Redesigning a minibinder against an archaeal SET domain methyltransferase

The target is a SET domain-containing protein-lysine N-methyltransferase from Archaea, possibly just one domain of the full protein. Its sequence is: MSMNVIVKKSGIERKGVFAKKDFKEGEVVIIWKPKKIVSKKERKKLPKDEQNHTAPTGDGRYIVMGVPERYVNHSCNPNTYAKNNSSIALNNIRKGEEITCDYSISGIDDWTMKCLCGSKNCRKKVYGNFFKLPKRLQKKYVPYLKDWFKEKFKNKLKEQK

The binder is a 75-residue minibinder that meets it with two helices, and it starts as: EFARMIEEMQRLLLRLMLRTAERMEEYASLAARSGGRRAREYDAQYRRAYARFQLLMMMHDFLEQPLARYLRRRQ

Structure prediction before any mutation:
């Protein structure tokens, strides 16, 4: 009852988050429990591992992810998106499935990472900046953008249309 | 009884946490569409909502230990 997801191994050297029950589209899968909110300057002083588990708040600061959300892996074909300090189901999720998100959604940072998610539509490289996604994917993801992101970048989002 | 009461309290706390998180997103959105003093005022409201969220989270986490101990004894 108290936990609807579990952290366990996802491949050789990493952890993942897995569903303990079925979730319907739109259902809250994880309520995030951030350790703290840090400024941009404070974030740079964190250990690298901690820096890699931050998310922007829209006001120039970052939350530091706690458990289990910090173990949610990237997929180019995700089953959740992040909004309202939560992971929310993009589609129906069956018990036992790994919970994933697309790290580029609502992203504002200039990092990249190699992607080995194995999806048919794997992009091979994930950008921390939403606007570096192919335009087709940007349009697909508009409904899942955080409200502060939509407001902050509304002129840039209009250019896609 | 005891376990049911704790679980009901945890469900209430989770609902309050979720509502508070929605309020936080609202304030972040308002700050993003505002300028100057108004943006700073919404950012202050965001920070106060986050403090409430942290309190609710600590309450929820406090209840996990007794519930886990009780359930272990039933296994």
């Amino acid at each position: 009852m108290s936990m609807n997801v579990i952290v366990k191994k996802s491949g050789i050297e990493r952890k993942g988050v897995f569903a303990k029950k079925d979730f319907k589209e739109g259902e809250v899968v994880i309520i995030w429990k951030p350790k703290k909110i840090v400024s941009k300057k404070e974030r740079k002083k964190l250990p690298k591992d901690e820096q890699n588990h931050t998310a922007p708040t829209g006001d120039g600061r970052y939350i530091v992810m706690g458990v289990p959300e910090r173990y949610v892996n990237h997929s180019c074909n995700p089953n959740t998106y992040a909004k309202n300090n939560s992971s929310i189901a993009l589609n129906n999720i069956r018990k036992g499935e790994e919970i994933t998100c697309d790290y580029s959604i609502s992203g504002i940072d200039d990092w990249t990472m190699k992607c080995l998610c194995g999806s048919k539509n794997c992009r091979k490289k994930v950008y921390g900046n939403f606007f570096k996604l192919p335009k087709r994917l940007q349009k697909k993801y508009v409904p899942y953008l955080k409200d502060w992101f939509k407001e902050k970048f509304k002129n840039k989002l209009k250019e896609q249309k | 009884e005891f376990a049911r009461m704790i679980e009901e309290m945890q469900r209430l706390l989770l609902r309050l946490m979720l509502r508070t998180a929605e309020r936080m997103e609202e304030y972040a959105s308002l700050a993003a569409r505002s300028g100057g003093r108004r943006a700073r005022e919404y950012d202050a409201q965001y920070r106060r909502a986050y403090a409430r969220f942290q309190l609710l989270m600590m309450m929820h986490d406090f209840l996990e230990q007794p519930l886990a101990r009780y359930l272990r004894r039933r296994q």

The site spans strands, loops and a helical stretch of the target. It includes nonpolar V28, I31, P34, I37 and W148, polar N84 and N85, basic K33 and R61, and acidic D59, D147 and E151. All structures and binding effects here are model predictions, and experiments might show otherwise.

Each step changes the best design so far, called the incumbent. From here on, residues belong to the binder unless marked as the target's.

1. A21→L and E64→H replace a helix 1 alanine that grazes target N84 and N85 and a helix 2 glutamate that grazes target S2. How does this variant stack up against the starting design? Far behind it in predicted binding, with no reliable placement on the target. Leucine may be too large for the space beside the target's asparagines, though either change could be responsible.

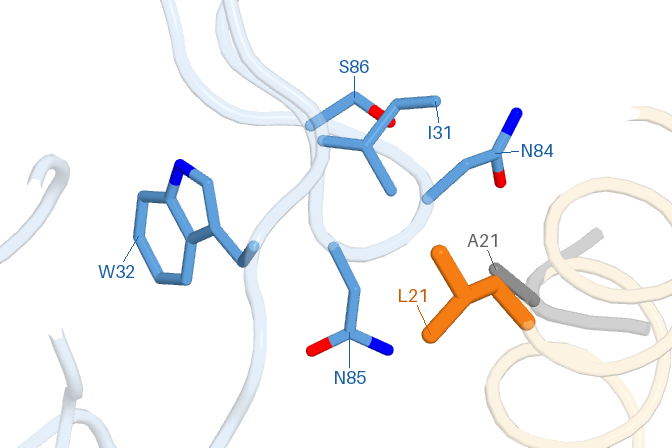
A21→L is shown near target I31, N84 and N85, with the old side chain gray, the new one orange and the target's residues blue. The close-ups each come from a single predicted structure, whose polar contacts are dashed; a bond that most other predictions lack is treated as absent in the text.

2. Q54→M alters a helix 2 glutamine that only brushes target K35. Is the variant predicted to be a stronger binder? No, it is expected to bind about as well, so the incumbent stays. Methionine skims target P34 and K35, and A32 picks up target E151. Position 54 seems too peripheral for this swap to matter.

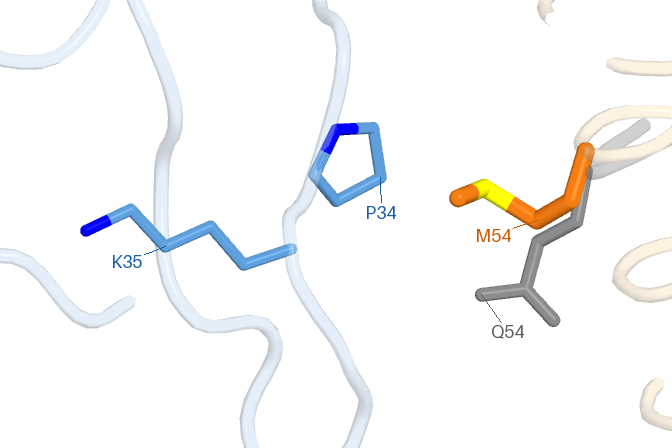
Q54→M is shown beside target P34 and K35.

3. E22→D shortens a helix 1 side chain resting on target N84, and H60→Y enlarges one in helix 2 that just reaches target K33. Do they improve complementarity at the interface? No, predicted binding worsens greatly, and the binder finds no convincing position. Aspartate may fall short of its partner, or tyrosine may crowd the lysine.

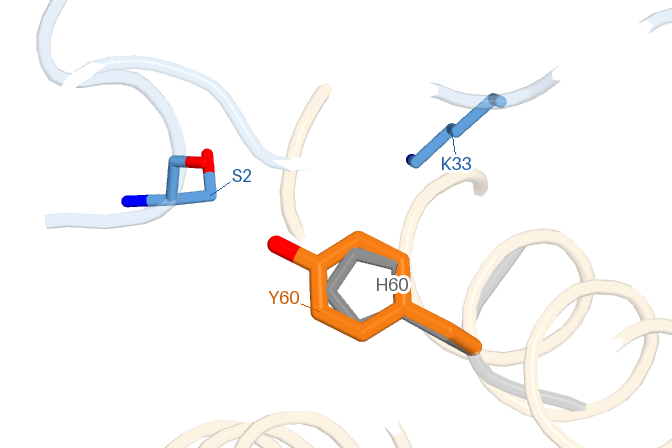
H60→Y is overlaid on the incumbent's pose near target S2 and K33.

4. E25→F and A28→Y put aromatic rings on helix 1. E25 hydrogen-bonds to the backbone of target N84 and D147, despite the latter's like charge, and A28 lies against target W148. Where does the pair belong: stronger binder, weaker binder or no change? Much weaker, by prediction, with no dependable bound arrangement. Phenylalanine cannot make those hydrogen bonds and tyrosine may not fit where alanine does, so both are suspects.

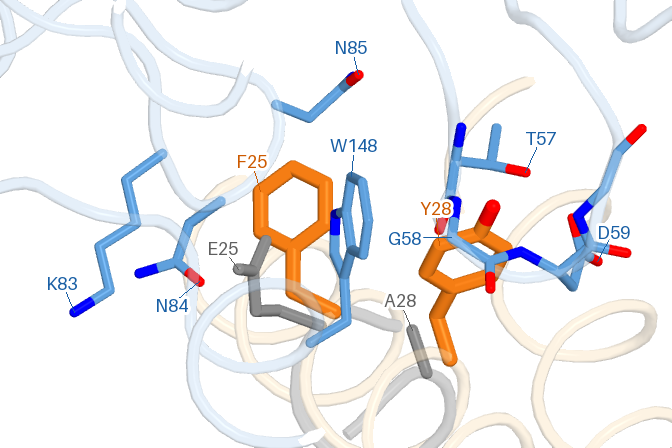
E25→F and A28→Y are overlaid on the incumbent's pose near target G58, N84 and W148.

5. E25→N makes that glutamate a shorter, neutral amide, while R33→K swaps the helix 1 arginine lying against target E151. How would you characterise the effect on binding? Strongly unfavourable in the prediction, which leaves the binder's placement uncertain. Asparagine may be unable to reach the target's backbone, although this step cannot separate the changes.

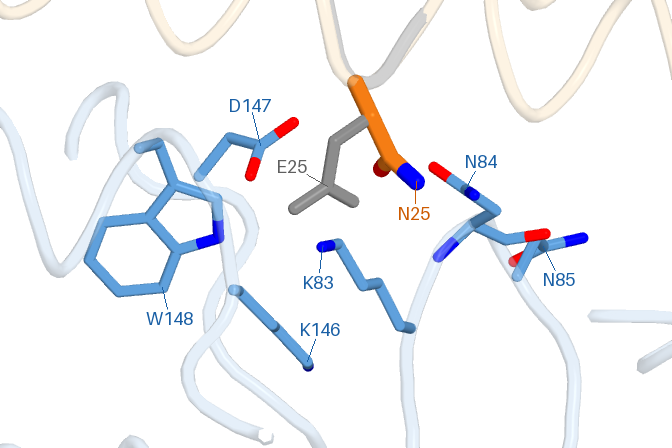
E25→N is overlaid on the incumbent's pose near target N84, K146 and D147.

6. E7→Y alters a helix 1 residue with no lasting target contact, and F53→T removes a helix 2 ring that leans on target I31. Does the binder now hold on more or less avidly? Far less, the prediction suggests, and no clear docking emerges. Losing the ring's nonpolar surface is a plausible cause, but it is not tested alone.

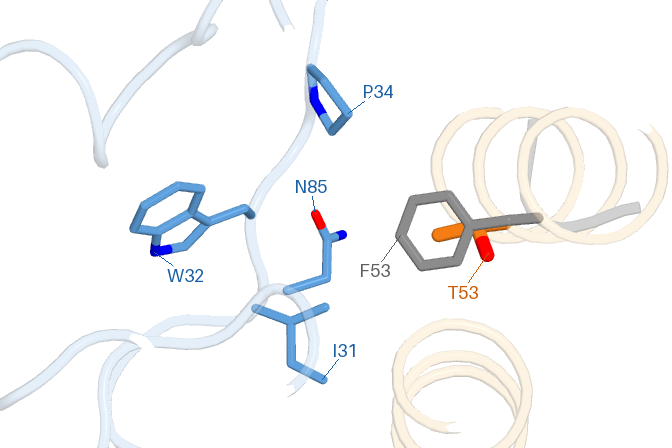
F53→T is shown among target I31, W32, P34 and N85.

7. D43→R reverses a charge in helix 2, where the aspartate forms a salt bridge with target R61 and sits close to target D59. How does the variant compare with the incumbent? Ahead of it in predicted binding, so it becomes the incumbent. R43 and Y46 now lie against target D59, and A28 reaches target G58. Relieving repulsion between the aspartates probably outweighs the lost salt bridge.

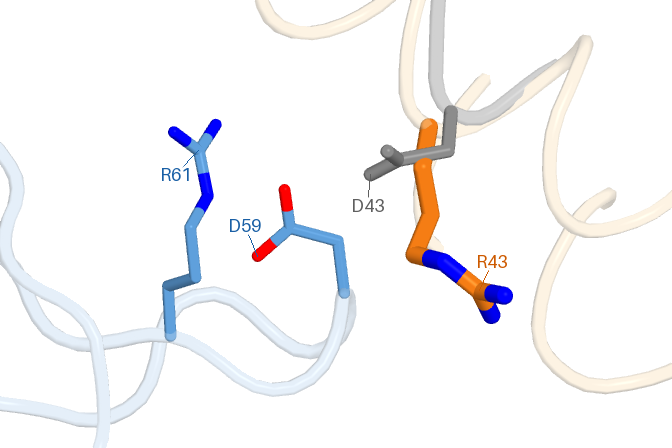
D43→R is shown with target D59 and R61.

8. Y46→F removes the hydroxyl from a helix 2 ring resting on target T57 and D59. Is this a stronger binder in the model? No, it is predicted to bind about as well, and the change is not kept. Phenylalanine touches the same residues, suggesting that the hydroxyl adds little.

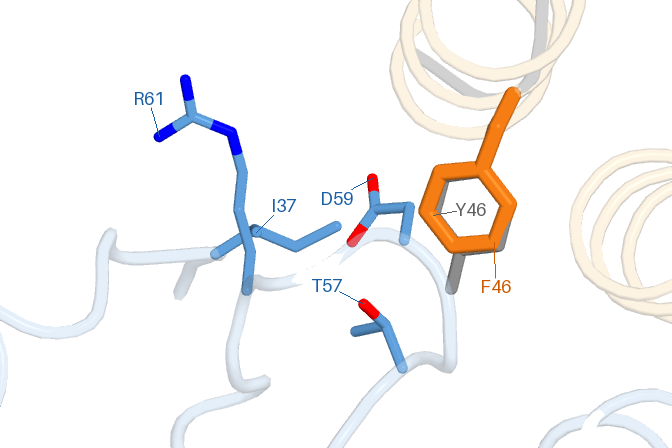
Y46→F is shown near target I37, T57, D59 and R61.

9. D61→L and E64→F make two helix 2 acids nonpolar. D61 forms a salt bridge with target K33, and E64 grazes target M1. Does the interface fit better? No, computed binding worsens sharply. L61 touches the lysine without pairing its charge, F64 finds no steady partner, and L14 and A28 lose target I31 and G58, respectively. Greasy side chains may suit this polar edge poorly and shift the binder.

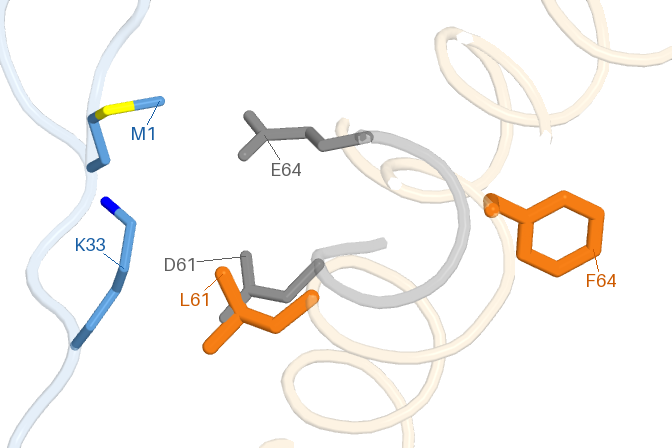
D61→L and E64→F are shown with target M1 and K33.

10. M5→R alters a helix 1 residue with no regular target contact, and E25→Q neutralises the glutamate bonded to the backbone of target N84 and D147. Which is it: stronger, weaker or no change? A far weaker binder is predicted, with no trustworthy placement. Glutamine keeps glutamate's length, so the carboxylate itself may matter, though R5 could contribute.

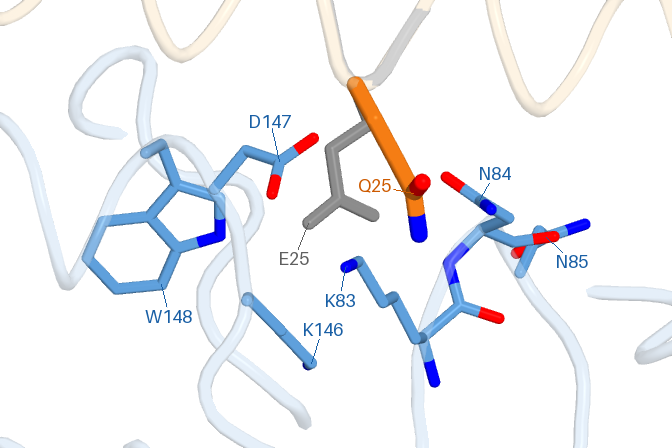
E25→Q is overlaid on the incumbent's pose near target N84, K146, D147 and W148.

11. R33→K replaces the arginine against target E151, and D61→Q neutralises the partner of target K33. What is the effect on binding? Neutral: predicted binding is about the same, and the incumbent stays. K33 of the binder still meets target E151, while Q61 only brushes the target's lysine. R43 gains a hydrogen bond to the backbone of target D59, and E25 loses its packing against target N84. The salt bridge therefore looks dispensable, and the tolerance of lysine points to E25→N as the trouble in step 5.

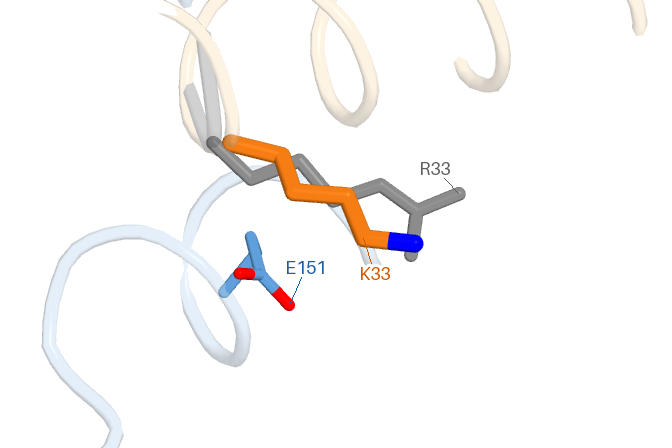
R33→K is shown beside target E151.

12. L14→E and A21→R add charges to helix 1, where L14 rests on target I31 and A21 skims target N84 and N85. Is binding more or less avid afterwards? Much less, it seems from the model, which cannot place the binder reliably. Glutamate is a poor partner for isoleucine, and arginine, like leucine earlier, may overfill position 21.

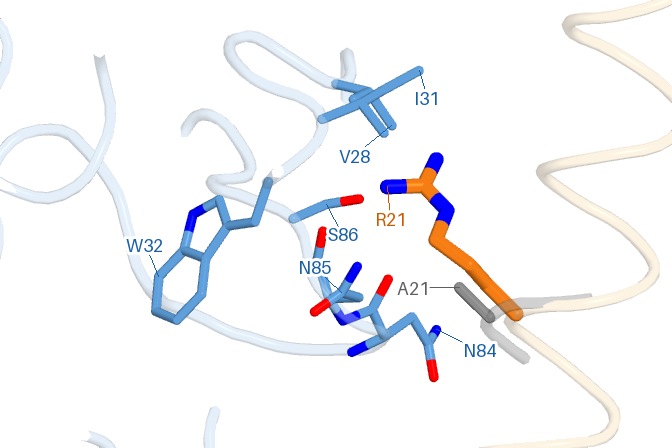
A21→R is overlaid on the incumbent's pose near target I31, N84, N85 and S86.

13. E25→M replaces the glutamate bonded to the target's backbone, and Y50→K replaces a helix 2 ring lying on target P34 and I37. Where does the variant stand against the incumbent? Far behind in predicted binding, without a settled position. The loss of hydrogen bonds, of aromatic packing, or of both could explain it.

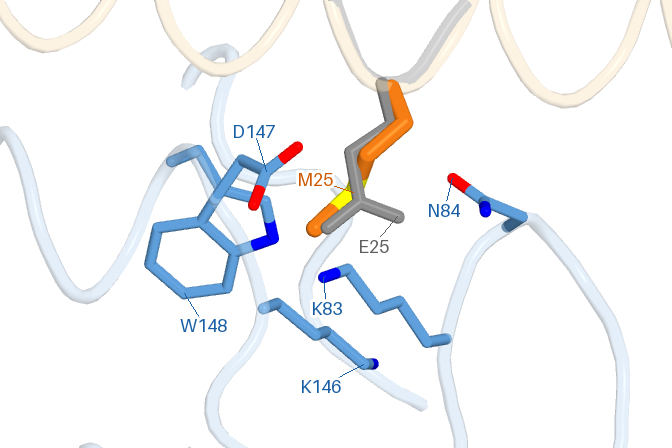
E25→M is overlaid on the incumbent's pose near target N84, K146 and D147.

14. L18→Y and S29→T enlarge two helix 1 residues. L18 touches target V28 and I31, and S29 touches target D147 and W148. Is the variant expected to bind more strongly? Yes, it is predicted to be stronger, and both changes join the incumbent. Y18 keeps target V28, reaches target S86 and hydrogen-bonds to target N84. T29 adds target E151 and a hydrogen bond to the backbone of target W148. Elsewhere, M17 gains target I31 and Y46 loses target D59. Both new side chains combine packing with hydrogen bonding, so either may supply the gain.

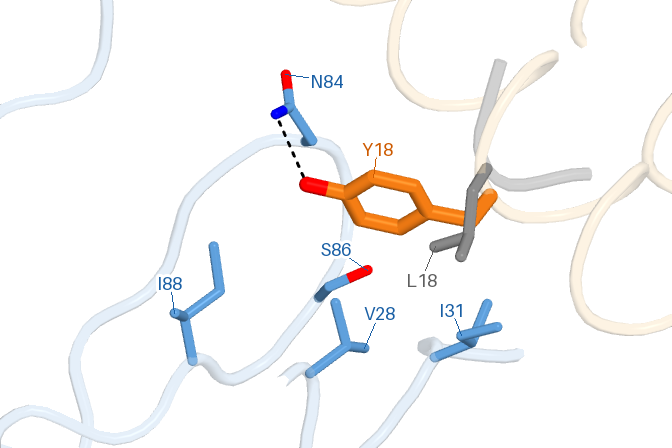
L18→Y is shown among target V28, I31, N84 and S86.

15. M17→Q and M24→N turn two helix 1 methionines into amides. M17 lies against target I31 and K33, and M24 against target N85. Does complementarity improve? No, modelled binding worsens greatly. Q17 scarcely reaches target I31 and N24 has no steady contact. Among other shifts, F53 trades target I31 for P34, and Y50 loses a hydrogen bond to that proline's backbone. The methionines probably provide nonpolar packing that amides cannot.

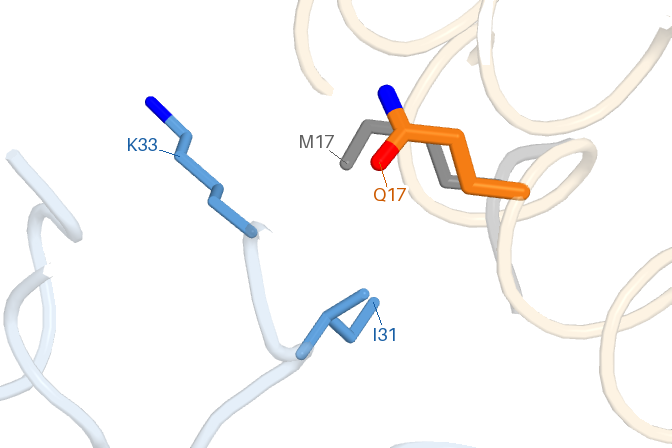
M17→Q is shown with target I31 and K33.

16. M17→E puts an acid where methionine meets target I31 and K33, and R69→N alters a helix 2 residue with no lasting contact. Would you sort this as stronger, weaker or unchanged? Much weaker, according to the prediction. E17 only grazes target I31, and N69 remains unengaged. Together with step 15, this suggests that position 17 needs a nonpolar side chain.

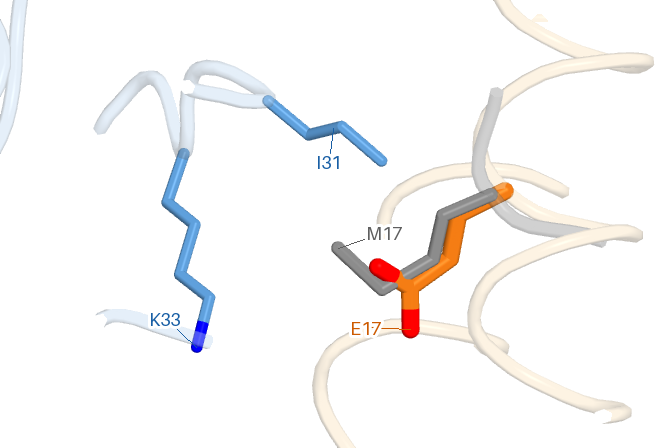
M17→E is shown with target I31 and K33.

17. Y46→F removes a hydroxyl from the ring now against target I37 and T57, and F53→Y adds one to the ring on target I31. How would you describe the effect? Favourable: predicted binding improves, and both changes are carried forward. F46 rests on target T57 and D59, while Y53 meets target N85 and hydrogen-bonds to the backbone of target W32. H60 gains target K33 and R47 escapes the like charge of target R61, although T29 loses some packing and Y50 its backbone hydrogen bond. Since Y46→F alone is neutral in step 8, Y53 is the likelier source of the gain, though the background differs.

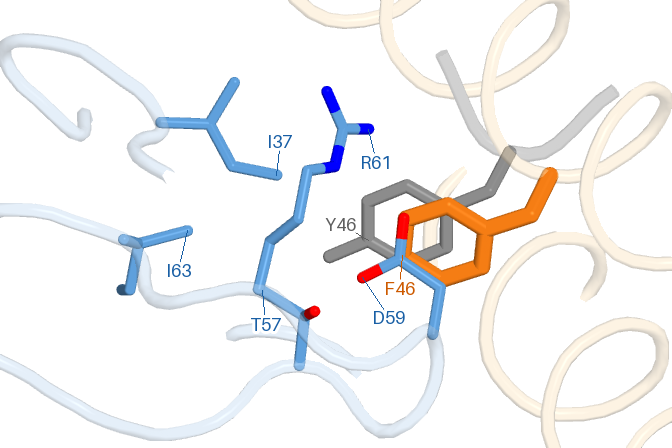
Y46→F is shown among target I37, T57, D59 and I63.

18. R43→L and M57→I put branched nonpolar residues in helix 2, replacing side chains that touch target D59 and K33, respectively. Does the binder grip more or less avidly? Apparently neither: predicted binding looks unchanged, and the incumbent stays. Both contacts persist. Y53 gains target P34 and E64 bonds to the backbone of target M1, but R47 again nears the charge of target R61. Leucine's adequacy suggests that step 7 works mainly by removing the aspartate.

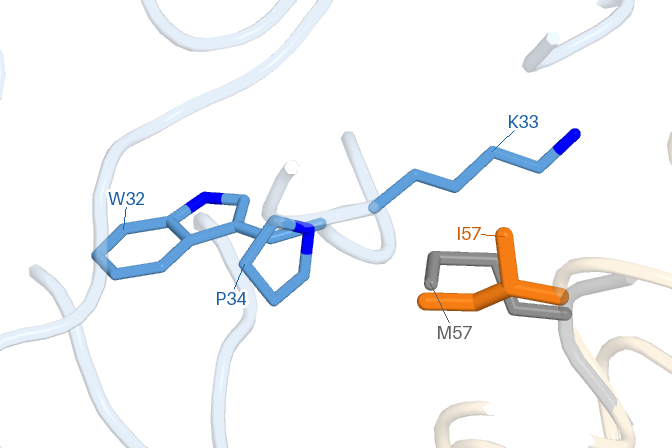
M57→I is shown near target W32, K33 and P34.

19. E25→P replaces the glutamate bonded to the backbone of target N84 and D147, and A32→F enlarges a helix 1 alanine against target E151 and K152. How does this variant stack up against the incumbent? Far behind it in predicted binding, with no credible docking. Proline cannot make glutamate's hydrogen bonds and may distort the helix, while phenylalanine may crowd the target.

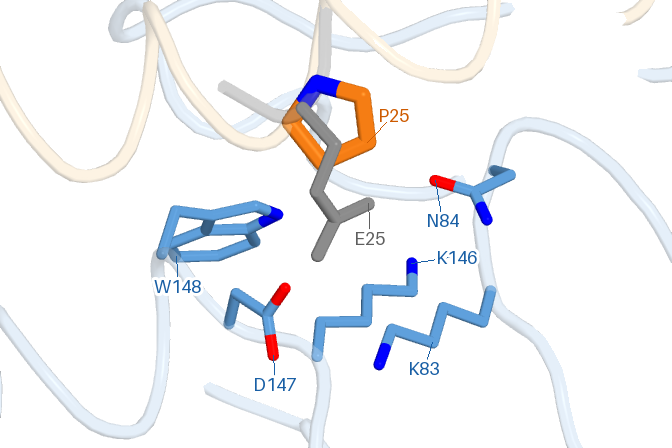
E25→P is overlaid on the incumbent's pose near target N84, D147 and W148.

The best design overall is the incumbent from step 17, which carries L18→Y, S29→T, D43→R, Y46→F and F53→Y. It is predicted to bind far better than the starting design, with a confidently modelled interface. Its sequence is: EFARMIEEMQRLLLRLMYRTAERMEEYATLAARSGGRRAREYRAQFRRAYARYQLLMMMHDFLEQPLARYLRRRQ

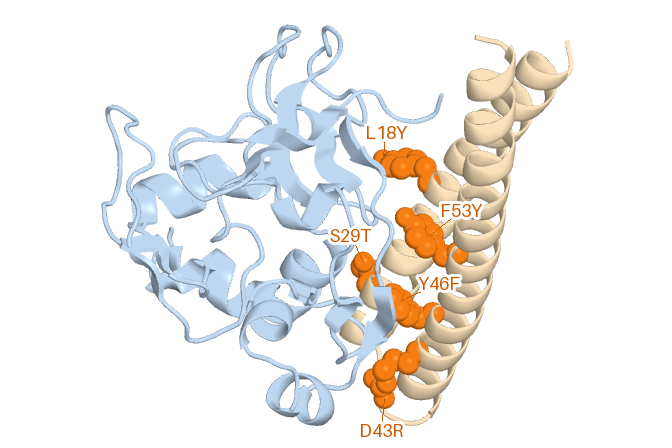
The final complex shows the target in pale blue and the binder in pale orange, with side chains that differ from the start as orange spheres.

The predictions favour a binder that combines nonpolar packing with well-placed hydrogen bonds. On helix 1, that means nonpolar L14 and M17 over target I31, tyrosine at 18 reaching target N84, and threonine at 29 bonding to the backbone of target W148. Glutamate at 25 appears central, linking the backbone of target N84 and D147. Every variant that replaces it fares far worse, although each also carries a second change.

On helix 2, the predictions favour aromatic rings at 46, 50 and 53, with a tyrosine at 53 to reach the backbone of target W32. Position 43, beside target D59, appears to accept arginine or leucine in preference to aspartate, and there is some freedom at 54, 57 and 61. They argue against bulk in place of alanines 21, 28 and 32, polar residues at 14 and 17, and a greasy pair at 61 and 64, though these cautions all rest on paired changes.